Side-chain recognition between a minibinder and a PAS domain-containing protein

The starting design was an 83-residue minibinder set against a PAS domain-containing protein from Rhodoblastus. All structures and binding effects described here were computed rather than measured.

Target sequence: MWQQGTIEVFRYWNRLRGARRAPDRSDIDPAAFSHLLSDAMILEADEAETYPLRVSCLRLNILFNHEQRARSFIDLFAREDRQEIRAVLRAAVREFHPVVAGVAAAPEGSETSPFELLLLPLFNGRDANPRILGALAPIAARQWFGETGASCLRLSSVRFLDA

Starting binder sequence: MDFEERFRLENILSALREFGFDVYRVESVSDTTFLVYARRRSSGEEIVFLVDIDEVKATALNSEDPDIAPLNLSRGNLLRLRQ

Predicted starting complex, target first:
């Protein structure tokens, strides 16, 4: 199931890449899609495969009740899911596959909150680590806004899209 | 300004808009610091934010409202502004 927030980010990315496997990060103009930025993030596909957040988004920061810039995206997931999400991110970058994943936020003392995660590869020049354009959209109308924040994300499903 | 700095600036501007501010002017003070001129939709009050894109922070310079003067766009302050 596609959520509107992730569909719009995918359409933008897909339009920018044209016939290429992915757009270059320099093709992206944050001002041109400012209405989507609350849900959009940038990951670095670093050599250590920690995938730090070069840019976090409002939704993620509210969900964890803290700015997530520079944090490892892998570390946001529960321990048992970290190997799988790392493999997903690696494949998205190496194979230039868009990925749609189901994730659930586990706020302390609250019911879990389901989200759709979109991961889109970006070229980033010959001498720099690749980037991933990510988007996180709620699946249900209900939003969690507690003061405690989520303790982790759980990975519930993964679908690689044809490039 | 590099791509990720531009992205962070636009994220902060988007957050301000979501929390009820209409941004109408942005001026660079340094590579990482900006003056952001906005109008609060609820009151029409004009607010000037000092924005630091490395700290991911907006500080109101000319507001008498204690709930917006030390705006931190990540924790607590975001929750207060939403209410």
């Amino acid at each position: 199931m596609w959520q509107q927030g992730t569909i719009e980010v995918f359409r933008y990315w897909n339009r920018l890449r044209g016939a290429r496997r992915a757009p270059d990060r320099s093709d992206i103009d944050p001002a041109a899609f400012s209405h989507l930025l609350s849900d959009a993030m940038i990951l670095e596909a670093d050599e250590a495969e920690t995938y730090p957040l070069r840019v976090s988004c409002l939704r993620l920061n509210i969900l964890f009740n803290h700015e997530q810039r520079a944090r490892s995206f892998i570390d946001l997931f529960a321990r048992e899911d970290r190997q799988e999400i790392r493999a997903v991110l690696r494949a998205a970058v190496r194979e230039f596959h868009p990925v749609v994943a189901g994730v659930a936020a586990a706020p302390e003392g609250s019911e879990t909150s389901p989200f759709e995660l979109l991961l889109l590869p970006l070229f980033n020049g010959r001498d720099a680590n690749p980037r991933i354009l990510g988007a996180l959209a709620p699946i249900a109308a209900r939003q969690w806004f507690g003061e405690t924040g989520a303790s982790c994300l759980r990975l519930s499903s993964v679908r690689f899209l044809d490039a | 300004m590099d791509f990720e700095e531009r992205f962070r600036l636009e994220n902060i501007l988007s957050a301000l808009r979501e929390f009820g501010f209409d941004v109408y002017r942005v001026e660079s003070v340094s590579d990482t610091t900006f003056l952001v001129y906005a109008r609060r939709r609820s009151s029409g009050e004009e607010i000037v934010f000092l924005v630091d894109i490395d700290e991911v922070k907006a500080t109101a310079l000319n507001s008498e409202d204690p709930d917006i003067a030390p705006l931190n766009l990540s924790r607590g302050n975001l929750l207060r502004l939403r209410q």

The binder's first helix lay across a partly hydrophobic surface built from target helices, strands and loops. Its own loops reached the target's E67 and R69, and its second helix met target L58, F145 and E147.

The first mutant carried E4K. In the first helix, E4 had formed salt bridges with target R54 and R131 and rested against V55. The predicted outcome was a greatly destabilized complex. No reliable binding pose emerged, probably because lysine replaced attraction to the arginines with repulsion.

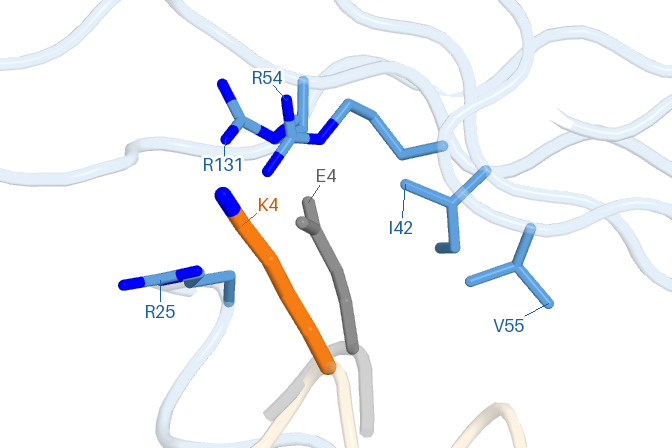
E4K laid onto the earlier pose near target R54, V55 and R131, with the old side chain gray, the new one orange and target residues blue. Only one of the repeated predictions is pictured each time, with dashes for its possible hydrogen bonds; only those that persist from model to model count as bonds in the text.

The next mutant combined E10Y, N11Q and L79R. In the first helix, E10 had touched target P30, A31 and L37, and N11 had hydrogen-bonded to the backbone of target S56; in the second, L79 had met target E147. With these mutations, predicted binding improved, and all were kept. Y10 stayed on P30 and A31, while R79 had no lasting contact. Q11 packed against L37 and bonded to the backbones of L37, A40 and S56. Its longer reach may have helped, though the mutations were not tested separately.

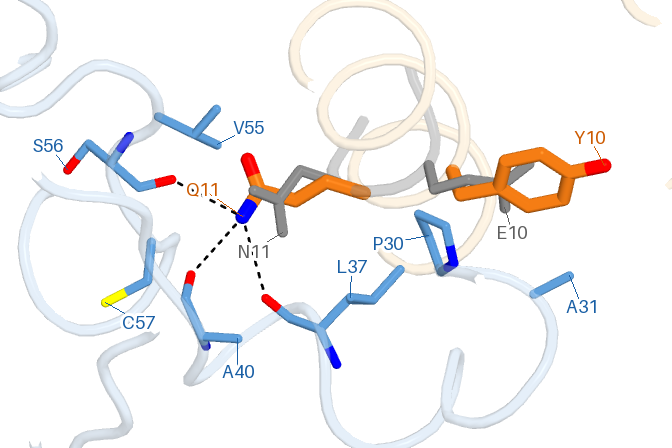
N11Q and E10Y with target P30, A31, L37, A40 and S56.

F7H and E18G both altered the first helix. F7 had nestled among target P30, F33, L37, A40, I42, V55 and L133, and E18 had hydrogen-bonded to target S38. For this mutant, the modelled association was strongly disfavored relative to the best design so far. It had no dependable pose. Polar histidine probably suited the hydrophobic pocket poorly, while glycine removed a hydrogen-bonding group and may have loosened the helix.

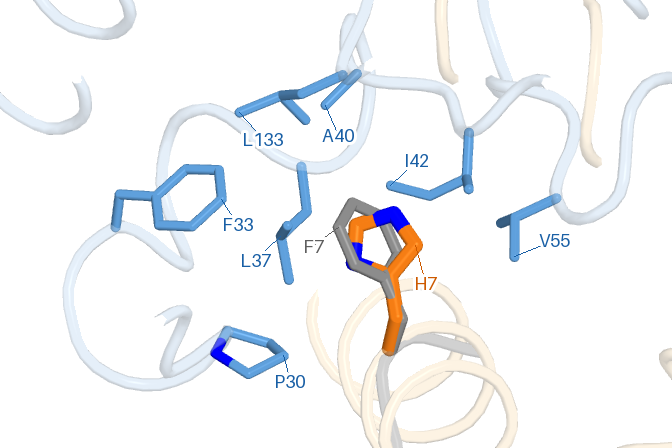
F7H laid onto the earlier pose among target P30, F33, L37, I42, V55 and L133.

V23I and E27Q changed strand residues with no regular target contact, while the accompanying L78P replaced a second-helix leucine lying on target I62. Carrying these, the binder was expected to bind about as well as the best design so far, and they were not kept. None of the new residues held a contact, suggesting that the packing on I62 was dispensable here.

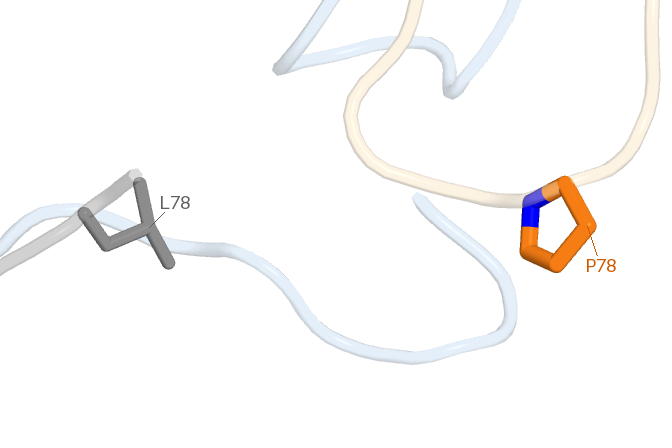
L78P, with the old binder laid onto the new pose and no target residue near enough to draw.

F3L and E4P came together near the start of the first helix. F3 had packed against target R25, I28 and I42, beside the salt bridges of E4. The pair was predicted to weaken the interaction severely. No convincing pose remained. Proline cannot pair with arginine and leucine offers less surface than phenylalanine, so either could have contributed.

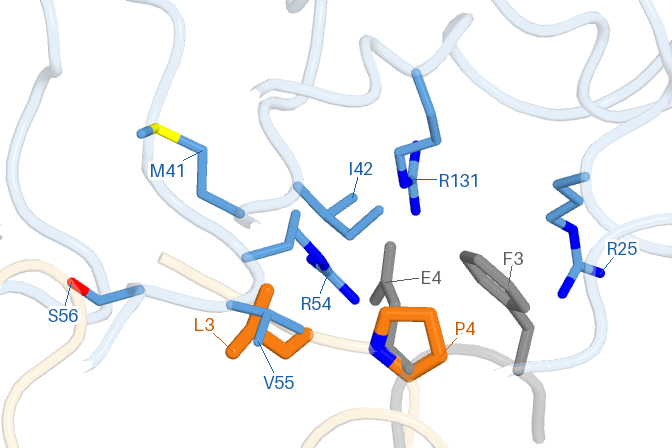
E4P and F3L laid onto the earlier pose near target R25, I42, R54 and R131.

Another mutant paired S14G with L73F. S14, in the first helix, had bonded to the backbone of target S34, and loop residue L73 had grazed target L58. The computed outcome was a more stable complex, and both were retained. G14 lost the hydrogen bond, but F73 packed on L58 and its backbone bonded to target N61. Binder Y10, Q11 and G76 gained contacts with target S34, L58 and N65, respectively, while F7 left target F33. The larger ring and the smaller helix residue may together have allowed a closer fit.

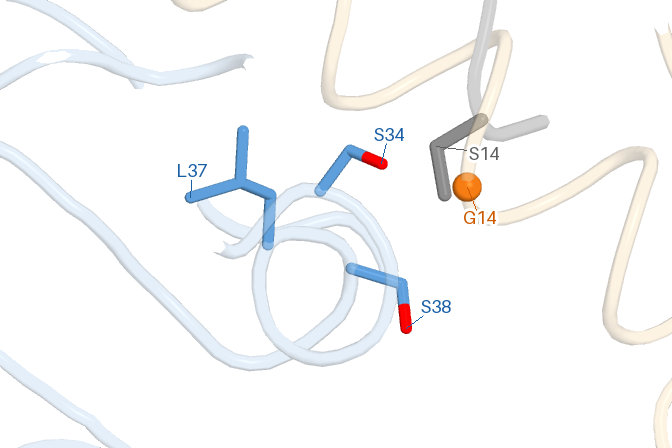
S14G beside target S34, L37 and S38.

R80A shortened a second-helix residue that had no persistent target contact. With it, predicted binding held steady, and it was not adopted. A80 also made no contact. A hydrogen bond from binder R17 to target S34 disappeared, apparently at little cost.

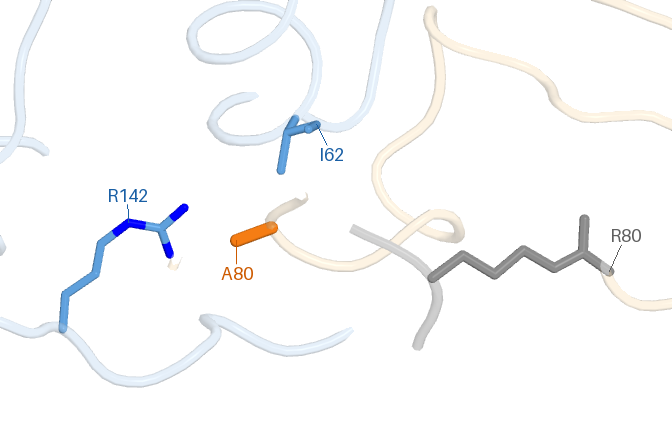
R80A near target I62 and R142, with the old binder laid onto the new pose.

F7Y returned to the hydrophobic pocket, accompanied by D54N in a loop that brushed target R69 and L81M at a second-helix position without contacts. For this mutant, the computed association was heavily disfavored relative to the best design so far. N54 and M81 behaved like their predecessors, but Y7 lost target A40 and L133, binder R8 left target V55 and R69, and the R17 bond vanished. The likeliest explanation was that the pocket accommodated a hydroxyl poorly, although F7Y was not tested alone.

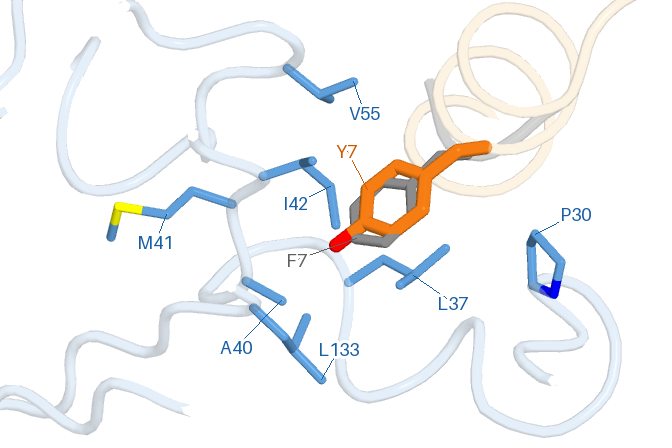
F7Y among target P30, L37, A40, I42, V55 and L133.

R8L was combined with L81A. R8, in the first helix, had rested on target V55 and R69 despite sharing the latter's charge; L81 had no regular partner. Carrying both, the binder was expected to be weaker than the best design so far. L8 kept only V55, and A81 remained unengaged. Binder I53 gained a backbone bond to R69, but R6, Y10 and R17 lost contacts along the helix. Arginine's reach may have been worth more than relief from repulsion.

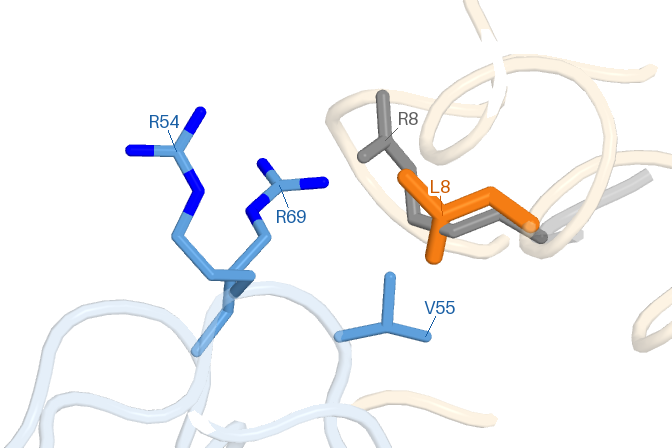
R8L beside target R54, V55 and R69.

L78F enlarged a residue then only skimming target I62 and W144. It was predicted to leave the interaction essentially unchanged and was set aside. F78 packed against I62, again suggesting that this contact mattered little.

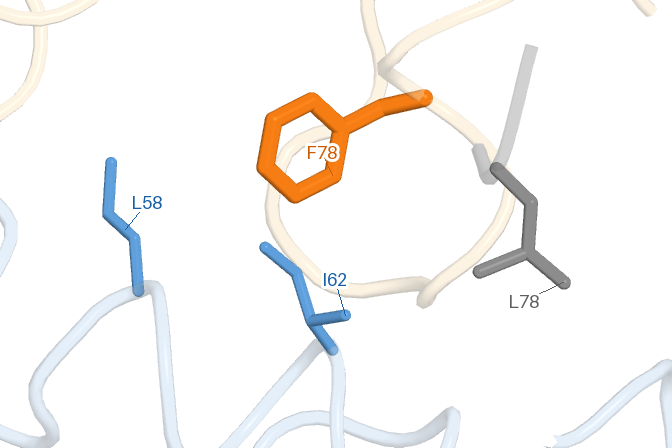
L78F near target L58 and I62, with the old binder laid onto the new pose.

Q11M and S74T followed. Q11 had bonded to the backbones of target L37, A40 and S56, and loop residue S74 had met target E67 through packing and a backbone-to-backbone bond. The predicted outcome was a less stable complex. M11 packed on target L37, V55 and L58 without the hydrogen bonds, T74 kept only its packing, and binder F73 lost its bond to target N61. Hydrophobic contact apparently did not repay the lost polar interactions.

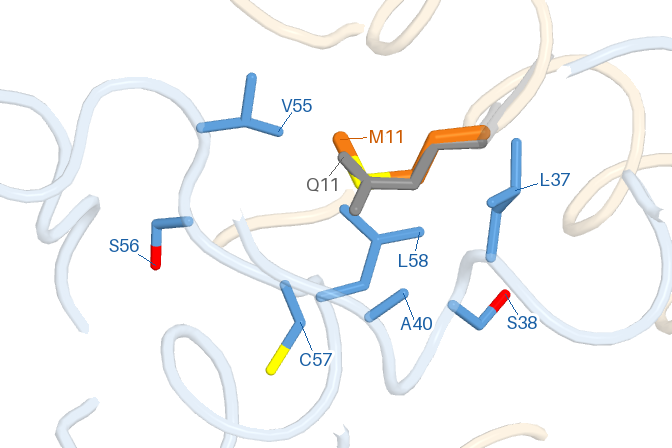
Q11M among target L37, A40, V55, S56 and L58.

Y10E and F73L restored starting residues where Y10 had covered target P30, A31 and S34, and F73 had engaged target L58 and N61. With these reversions, predicted binding weakened. E10 missed S34, L73 held no contact, and binder S74 lost its backbone bond to target E67. Despite small gains elsewhere, the result suggested that at least one of the rings was useful.

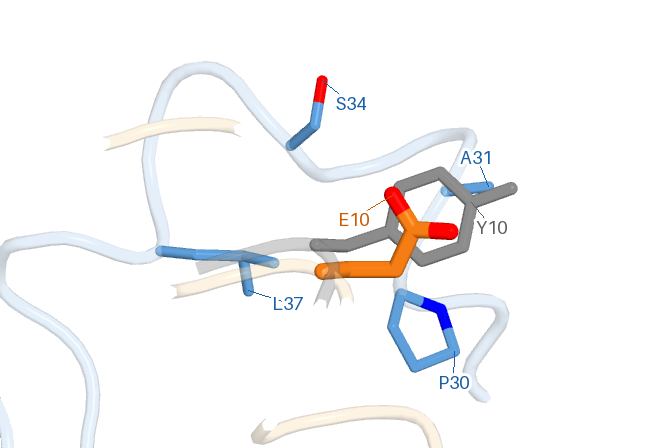
Y10E with target P30, A31, S34 and L37.

Q11F was paired with L78F, replacing the backbone-binding glutamine and the leucine skimming target I62 and W144. For this mutant, the modelled association was far less favorable than for the best design so far. No trustworthy pose was found. Since L78F alone had been neutral, Q11F was the probable cause: its bulky ring could not supply glutamine's hydrogen bonds.

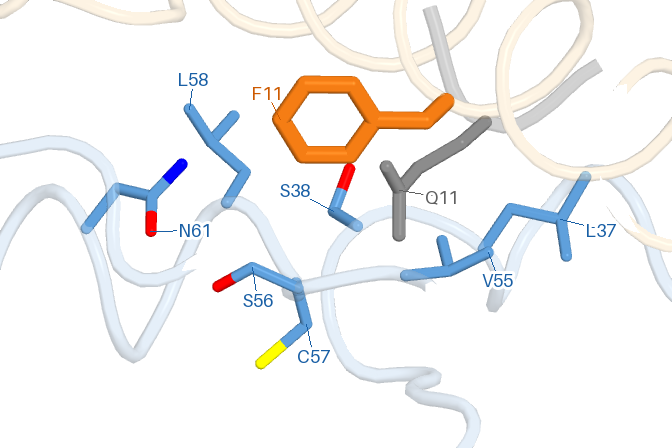
Q11F among target L37, S38, V55, S56 and L58.

E18K and F73V altered the binder's partners for target S38 and L58. Carrying them, the binder was predicted to be weaker than the best design so far. K18 lost the hydrogen bond and approached the like-charged target R59. V73 scarcely reached L58, and binder S74 again lost its backbone bond. Repulsion and poorer packing were both plausible causes.

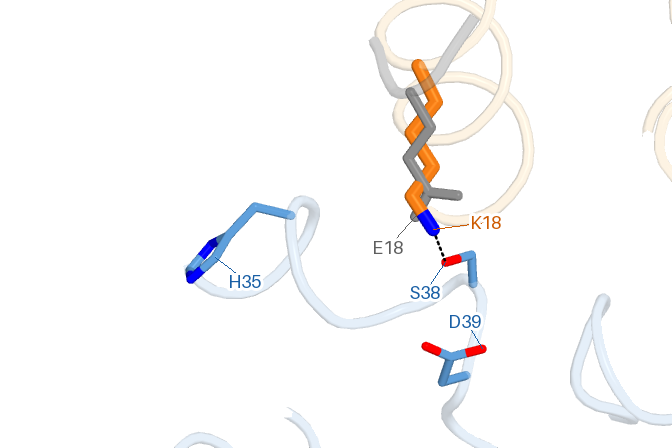
E18K near target H35, S38 and D39.

I12L changed a first-helix residue that had made no steady contact. It was predicted to strengthen the interaction and was carried forward. L12 packed against target L58, while binder R8 stopped packing on target R69, bonded to the target's S56 backbone and formed a salt bridge with target E67. Moving the side chain's branch outward probably improved the fit, and leucine also favors helices more than isoleucine does.

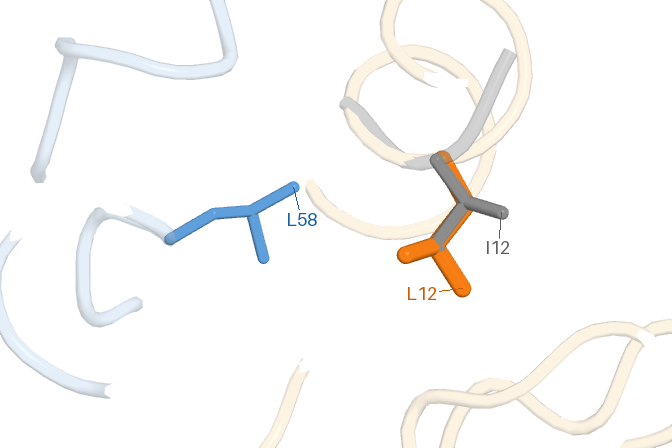
I12L beside target L58.

N72D altered a loop residue without a target partner, and came with L78P, at the leucine resting on target I62. The computed outcome was a more stable complex, and both were kept. D72 remained unengaged, P78 packed against target W144, and binder V56 gained contact with target E67. Because L78P had earlier appeared in a neutral mutant, any benefit from it probably depended on context; the contacts did not reveal what N72D contributed.

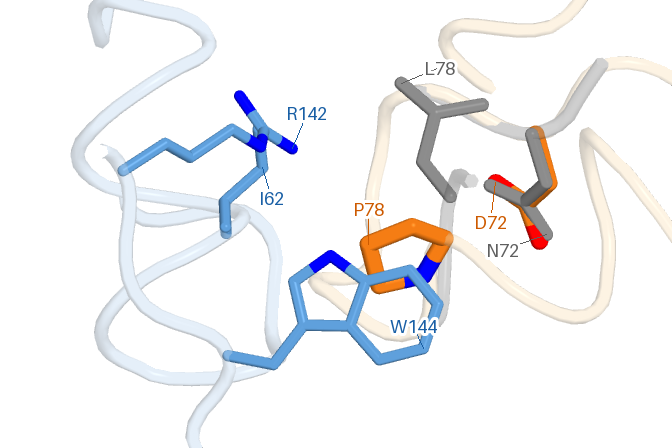
L78P and N72D with target I62, R142 and W144.

This mutant was the best design overall, predicted to bind far better than the start, with a confidently modelled interface. It carried E10Y, N11Q, I12L, S14G, N72D, L73F, L78P and L79R.

Final binder sequence: MDFEERFRLYQLLGALREFGFDVYRVESVSDTTFLVYARRRSSGEEIVFLVDIDEVKATALNSEDPDIAPLDFSRGNPRRLRQ

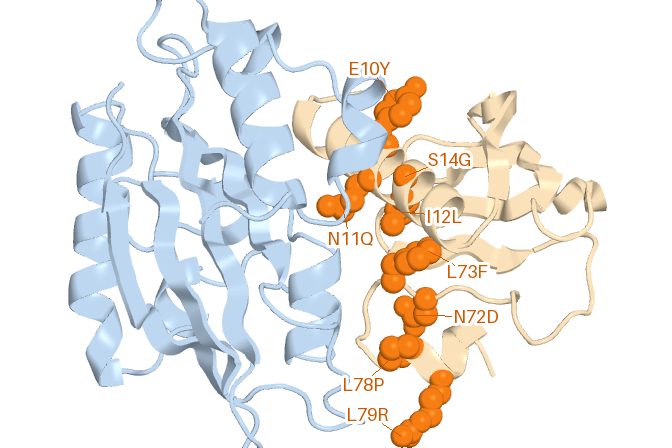
The final complex, with the target pale blue, the binder pale orange and side chains differing from the start as orange spheres.

For this target, the predictions favored a binder helix with glutamate at position 4 against target R54 and R131, phenylalanine at 7 in the hydrophobic pocket, and glutamine at 11 bonding to the target backbone. They favored leucine at 12 and phenylalanine at 73 around target L58. Binder F3, R8, Y10 and E18 appeared worth keeping, on evidence from combined mutations, whereas positions 78 and 80 were more tolerant. The changes to avoid were positive charge facing the target's arginines at 4 and perhaps 18, polar rings at 7, hydrophobic replacements at 11, and smaller side chains at 73.